# Minibinder design against a Thermaceae Mrr domain-containing protein

The target is a restriction endonuclease type IV Mrr domain-containing protein from Thermaceae, possibly just one domain of it.

Target sequence: MVYLRLANFMTPTPAPKRNLARYLAALLNRCPNWVAALPEALSGPQLTARSPSGVVYAFDLQMEGPVGEAEVEGLYKALIPGQRGVMVCQTGEYTPAALERAQEHQILLWSFEQLDYLILAAELEMNAPLAYAGLEVEAPKTYAPEAEPSITASGVFRV

Starting minibinder sequence: MSEEEKFLRKLIEALKKLRKRYPNAEEWEREQTRSAIKRTKKDIIKLVENSEYKEKYQEIVKDVL

Modelled complex:
Amino acid sequence: MVYLRLANFMTPTPAPKRNLARYLAALLNRCPNWVAALPEALSGPQLTARSPSGVVYAFDLQMEGPVGEAEVEGLYKALIPGQRGVMVCQTGEYTPAALERAQEHQILLWSFEQLDYLILAAELEMNAPLAYAGLEVEAPKTYAPEAEPSITASGVFRV
Amino acid sequence: MSEEEKFLRKLIEALKKLRKRYPNAEEWEREQTRSAIKRTKKDIIKLVENSEYKEKYQEIVKDVL
């Protein structure tokens, strides 16, 4: 029974957050000319990615919501000058104060919808879907996702 | 083959890959994979409905959706 005691002694790894960071990095690295990596630092963003245009994004992974303004401020303070911040909360549970703070700091707030676009970009090996996750890329004319809300001259919403 | 049809076939391949991933997905990624499947299906449907080659594409996707 010694091995069962040792197995029970093993602390849970921080596997969910580390696995998510590796997964997102792998997805981004499948996108043309993106380079993503997990920083060696013990604190701060769990993932950084450089876009084809040279913009560096730093990702803060929140495994549980709700995500408040303190988390957003923490990411903002951790950014190196020139970096863009991305907060990731899969459930999308952001407090109103977090939304307001993120807008002030120009930090992207990701939920399941933005992650869908990242997955799709990686599977297609195309950058265009990343624009719908808020990343700076040009969308091709042939990519028009179902949930592209826009008010245009043709009506209340796109008709 | 047109660029639009090439894109449609890429979306179909993405959908197939996501469906293969879903049974093996860990808990933390399973709901995300299901969401991505649903979105990819919607994107395929929208492309087909808005295409001047709608009838051709409906035949291509009839066994996939």

All structures and binding effects described here are predicted by computation and have not been measured in the laboratory.

Mutant 1. Binding is evaluated for L18H with E26A, which are predicted to hurt it. The binder trades a leucine in helix 1 for a more polar histidine and loses a negative charge from a loop. Neither the starting design nor the mutant can be placed reliably on the target, so contacts cannot explain the difference. The starting design remains the parent sequence, the best design so far and the one on which the next mutant is built.

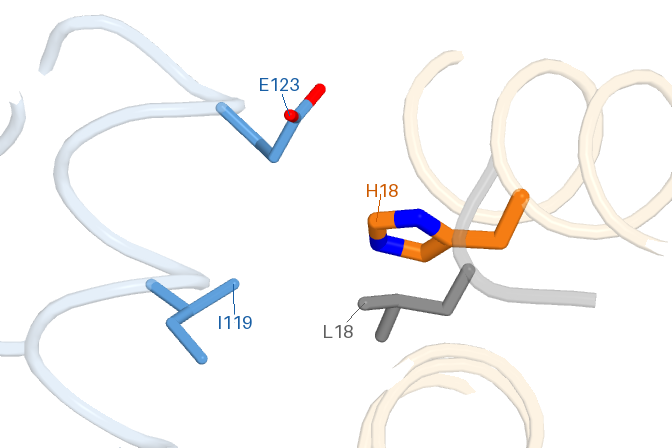
L18H is shown with target I119 and E123, with the old side chain in gray, the new one in orange and target residues in blue. Throughout, dashed lines are the polar contacts of just the one model drawn; the text goes by what most predictions agree on, which may be fewer bonds.

Mutant 2. If you make R21Q and D43G in this binder, predicted binding goes down. Helix 1 loses a positive charge and helix 2 a negative one. Glycine tends to loosen helices, which may contribute, but the binding mode is uncertain both before and after.

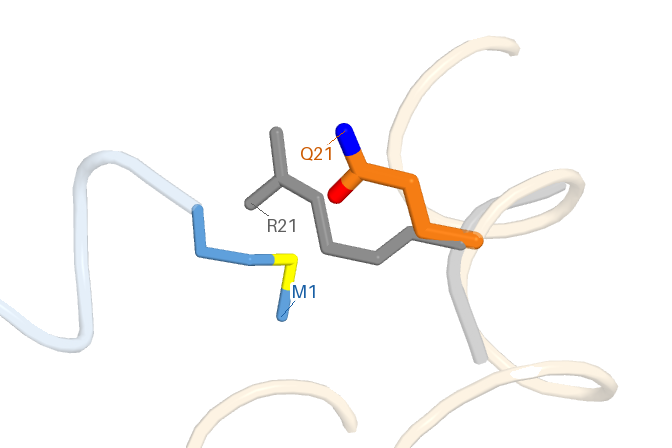
R21Q is shown with target M1, with the old binder laid onto the new pose.

Mutant 3. Predicted affinity after R21E and R39H stands below that of the parent sequence. The replacements reverse a charge in binder helix 1 and put a shorter, mostly neutral ring in place of an arginine in helix 2. With no dependable model of the complex, the loss cannot be traced to either.

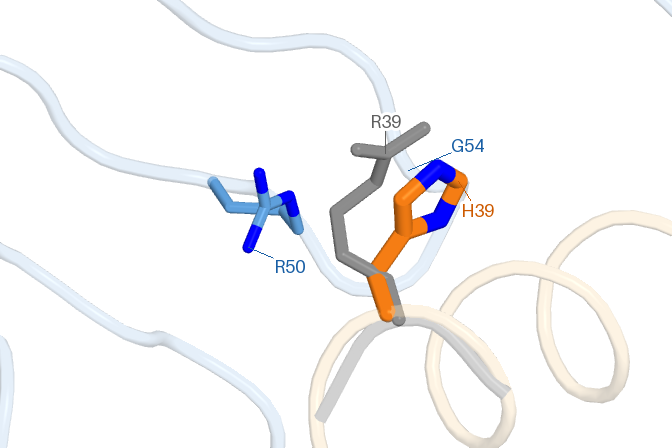
R39H is shown with target R50 and G54, with the old binder laid onto the new pose.

Mutant 4. Modelling A36D with D43E indicates that the pair hurts binding. Both lie in binder helix 2, where a small, helix-favoring alanine becomes an acid and an existing acid grows longer. Aspartate may weaken the helix, though where the binder sits remains unresolved.

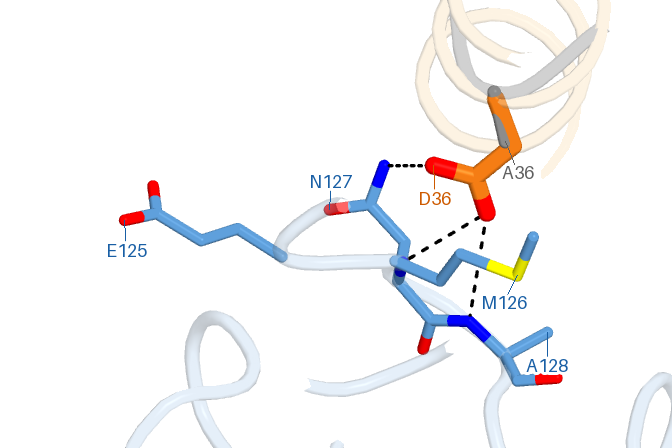
A36D is shown with target E125, M126, N127 and A128, with the old binder laid onto the new pose.

Mutant 5. If you make F7W and R39Y, computed binding to the target falls. The aromatic side chain in binder helix 1 grows, and another replaces a charged residue in helix 2. The added ring surface does not give the binder a well-defined site, so the parent sequence is kept.

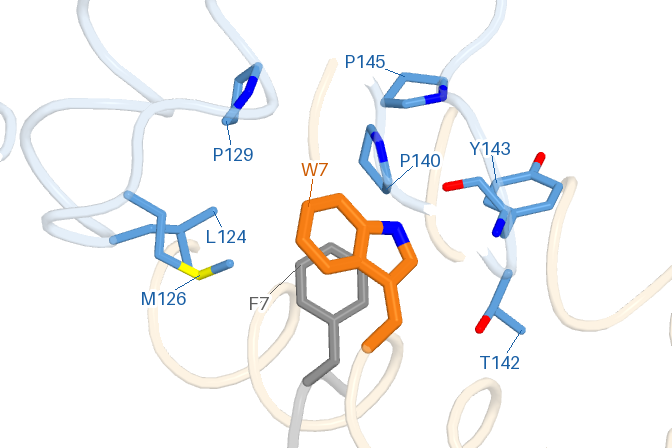
F7W is shown with target residues including L124, M126, P129 and Y143.

Mutant 6. Expected affinity after A36N and R39Y is lower than that of the parent sequence. The positions lie about a turn apart on binder helix 2, so one face gains an amide and a phenol ring while losing a positive charge. No trustworthy contacts are available to account for the result.

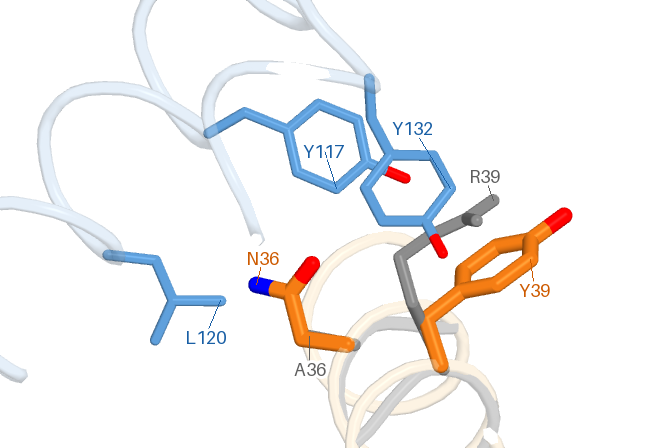
R39Y and A36N are shown with target Y117, L120 and Y132, with the old binder laid onto the new pose.

Mutant 7. Binding is computed for L18I with D43I, which weaken it. Each binder helix receives a beta-branched hydrophobic residue, in place of a leucine in helix 1 and an acid in helix 2. Making position 43 nonpolar is not enough, in this pairing, to settle the binder on the target.

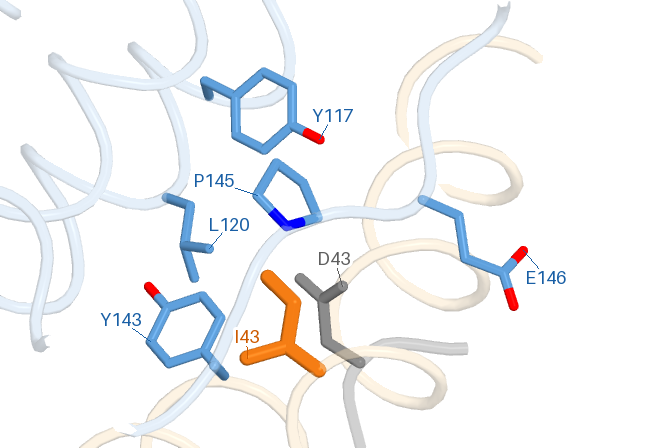
D43I is shown with target Y117, L120, Y143, P145 and E146.

Mutant 8. If you make K42L and D43G, modelled binding goes down. Adjacent, opposite charges disappear from binder helix 2, and the placement stays uncertain. As in mutant 2, glycine could cost helix stability, but in both cases it comes with another replacement.

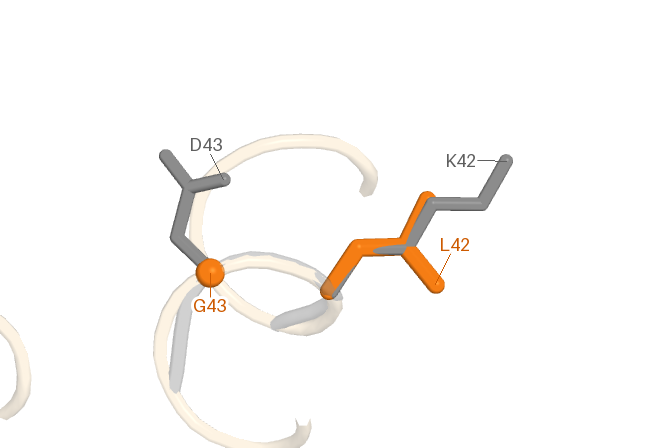
D43G and K42L are shown with the old binder laid onto the new pose and no target residue near enough to draw.

Mutant 9. Predicted affinity after F7L and K10Y falls below that of the parent sequence. Binder helix 1 loses an aromatic ring at one position and gains one a turn later, at the expense of a lysine. The complex is again too uncertain to supply a reason.

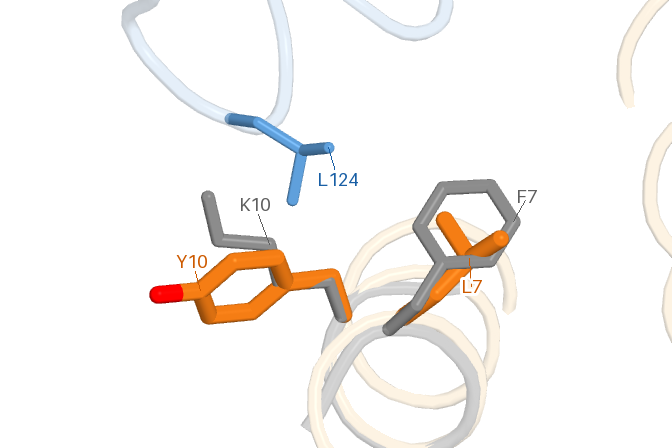
F7L and K10Y are shown with target L124, with the old binder laid onto the new pose.

Mutant 10. Binding is evaluated for D43V with L47F, both in helix 2, which are predicted to help it greatly. The binder now takes a well-defined position, with V43 resting against target L120 and F157. Valine plausibly suits this nonpolar patch, where an aspartate would be costly to bury. Binder F47 makes no consistent contact with the target, although it might help by changing how the binder's own helices pack. The two replacements are not separated, and the hydrophobic D43I brings no such gain in mutant 7, so the credit belongs to the pair. Both are carried forward as the new parent sequence.

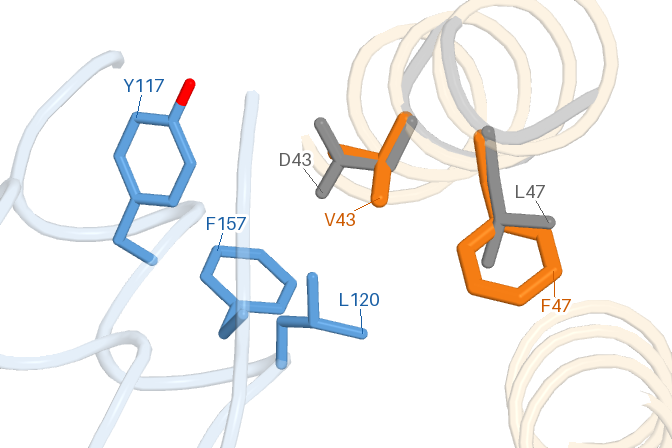
D43V and L47F are shown with target Y117, L120 and F157, with the old binder laid onto the new pose.

Mutant 11. If you make K20E and R39F, predicted binding goes down. Binder position 20, in helix 1, has no lasting target contact with either side chain. In helix 2, R39 lies against target E113, D116 and Y117 and forms a salt bridge with D116. F39 touches target D116, Y117 and L120 but cannot pair with the acid, which is a likely cost. Elsewhere, binder A14 gains a contact with target E123, while binder V43 and K46 lose theirs with target F157 and V159, respectively.

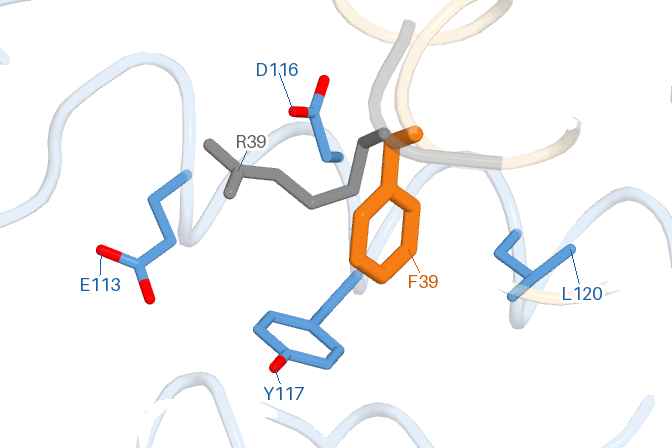
R39F is shown with target E113, D116, Y117 and L120.

Mutant 12. Computed affinity after A14S and R21H stands far below that of the parent sequence. In binder helix 1, A14 only grazes target L120, E123 and L124, while R21 forms a salt bridge with target E123 despite lying near the positive target R30. The mutant no longer has a reliable placement. Histidine is probably too short and too weakly charged to keep the bridge, and serine brings a hydroxyl toward two leucines while favoring a helix less than alanine. Either could contribute.

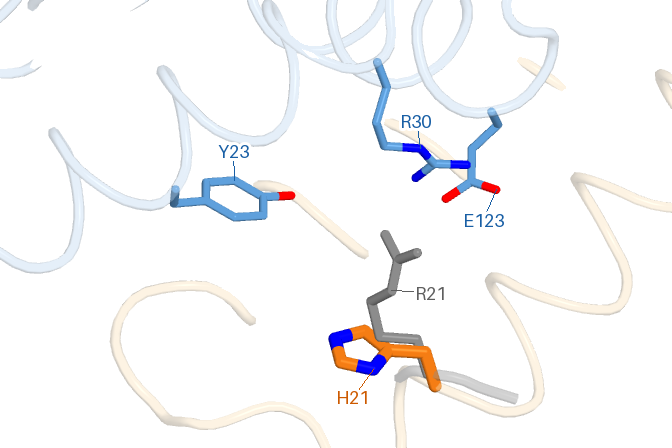
R21H is shown with target Y23, R30 and E123, with the mutant laid onto the earlier design's pose.

Mutant 13. Binding is modelled for K17R with R39E, which hurt it severely. Binder K17 in helix 1 only brushes target E123, whereas R17 forms a salt bridge with it and a hydrogen bond to its backbone, also coming near the like charge of target R30. Binder E39 hydrogen bonds to target Y117 but puts a negative charge against target D116, the former salt bridge partner of R39. That repulsion probably outweighs the new bonds. The binder also loses its V43 and K46 contacts with target F157 and V159.

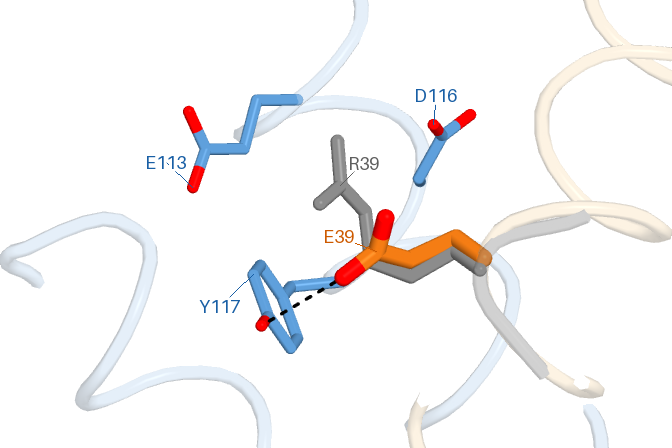
R39E is shown with target E113, D116 and Y117.

Mutant 14. If you make L11P and V43L, expected binding drops sharply. In the parent sequence, binder L11 sits against target L124, and binder V43 against target L120 and F157. The mutant has no clear binding mode. Proline lacks the backbone NH that a helix uses for hydrogen bonding, so disruption of helix 1 is a reasonable explanation. Whether leucine alone would fit at position 43 remains open.

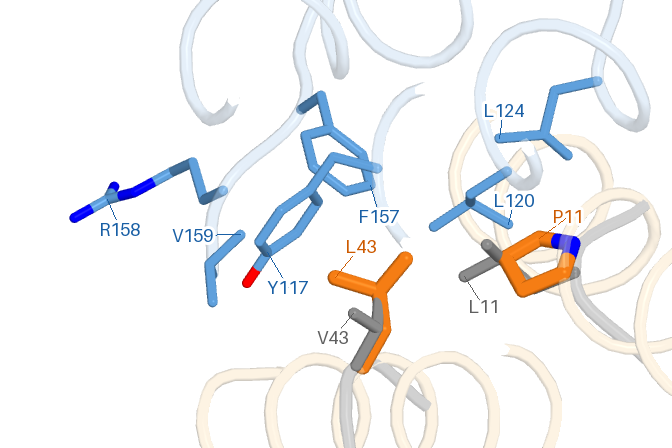
V43L and L11P are shown with target residues including L120, L124 and F157, with the mutant laid onto the earlier design's pose.

Mutant 15. Predicted affinity after N24H and E29L stands above that of the parent sequence. Binder position 24, in helix 1, makes no sustained target contact before or after. E29 in helix 2 makes none either, but L29 packs against target Y23. Covering that aromatic ring with a nonpolar side chain is a plausible source of the gain, though an effect of H24 cannot be excluded. The binder shifts, and its V43 and K46 lose contact with target F157 and V159, which suggests that those contacts are dispensable. Both replacements join the parent sequence.

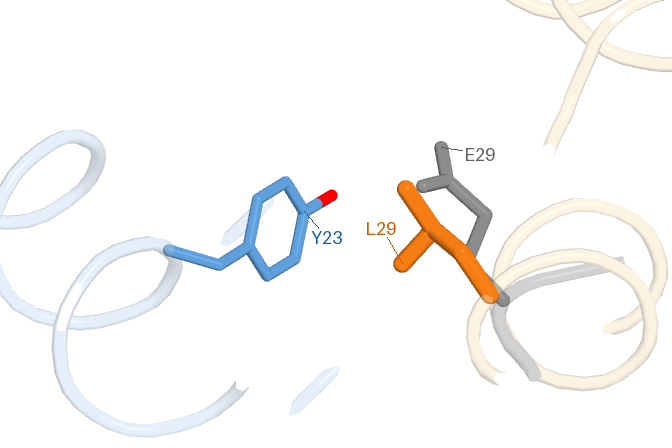
E29L is shown with target Y23.

Mutant 16. Binding is evaluated for F7E with R39K, which are predicted to hurt it badly. Binder F7 lies against target L124 and M126, and the charged E7 fails to hold this nonpolar patch. Binder K39 still touches target D116 and Y117, but its salt bridge goes to target E113 instead of D116. Binder E31 also loses contact with target F112. Losing the phenyl ring may be the larger cost, but the pair does not establish that lysine can stand in for arginine.

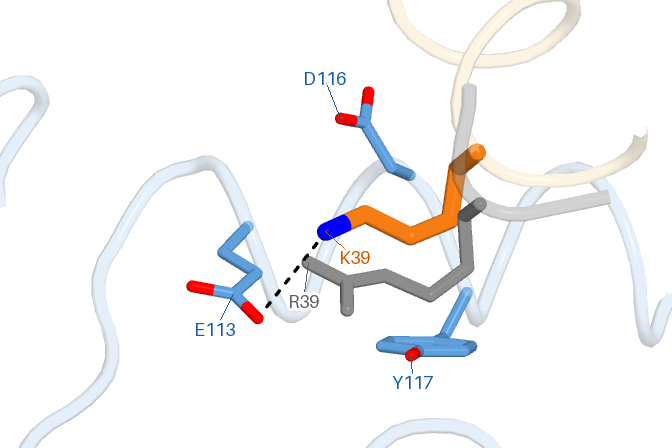
R39K is shown with target E113, D116 and Y117.

Mutant 17. If you make K17R and R21Q, predicted binding stays about the same. Binder position 21 exchanges its salt bridge with target E123 for a hydrogen bond and no longer places a positive charge near target R30. One turn away, where K17 hardly reaches E123, binder R17 takes up the salt bridge, bonds to the E123 backbone and itself approaches R30. The attraction and the repulsion seem simply to move along helix 1. Neither replacement is carried forward.

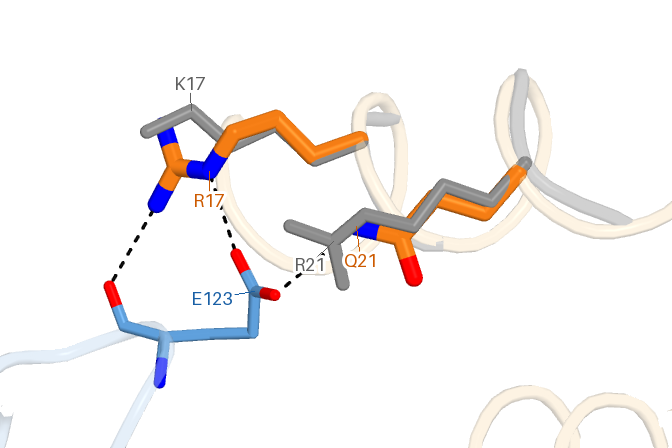
R21Q and K17R are shown with target E123, with the old binder laid onto the new pose.

Mutant 18. Modelled affinity after K10F and R21A stands far below that of the parent sequence. Binder K10 in helix 1 makes only glancing contact with target L124 and M126, while F10 packs against target L120, A121, M126 and P129 in a different binding arrangement. Binder A21 has no persistent contact, so its bridge to target E123 is gone. The new hydrophobic packing apparently fails to make up for that loss, or may itself draw the binder into a poorer position.

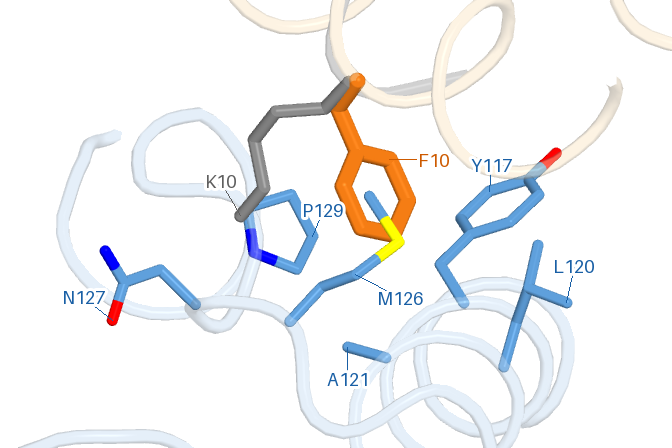
K10F is shown with target residues including L120, A121, M126 and P129, with the old binder laid onto the new pose.

The best design overall is mutant 15, which carries N24H, E29L, D43V and L47F. It has a confidently modelled interface and is predicted to bind far better than the starting design.

Final sequence: MSEEEKFLRKLIEALKKLRKRYPHAEEWLREQTRSAIKRTKKVIIKFVENSEYKEKYQEIVKDVL

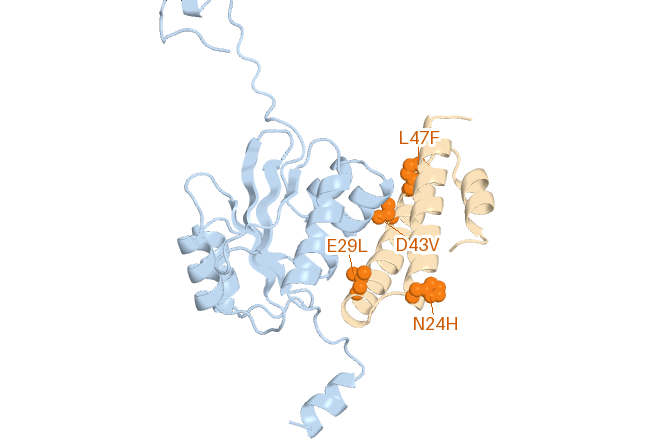
The whole final complex is shown with the target in pale blue, the binder in pale orange and the side chains that differ from the start as orange spheres.

The predictions favor a binder whose helix 2 lies along the target helix running from F112 to L124 and also reaches target Y23. At one end they favor bulky nonpolar side chains, with binder W28 against target A15, N19, L20 and Y23, and binder L29 against Y23. Binder E31, Q32 and S35 gather around target F112. Q32 also hydrogen bonds to target Q90, D116 and the F112 backbone, and touches target L115 and I119. Of these binder positions only 29 is varied, so the roles of the others rest on the modelled structure alone.

Target D116 is the polar center of the site, also bonding with binder S35, the A36 backbone and R39. The predictions favor keeping a small alanine at 36 and arginine at 39, followed by valine at 43 against target L120, accompanied by phenylalanine at 47. On helix 1 they favor hydrophobic F7 and L11 against target L124, with F7 also reaching target M126, and an arginine to pair with target E123. That arginine does about equally well at 21, or at 17 with glutamine at 21.

Because every mutant carries two replacements, the features to avoid are inferences. The predictions disfavor an acid facing target D116 or the L124 and M126 patch, a neutral residue at binder position 39, the loss of a positive partner for target E123, and proline or glycine within the binder's helices.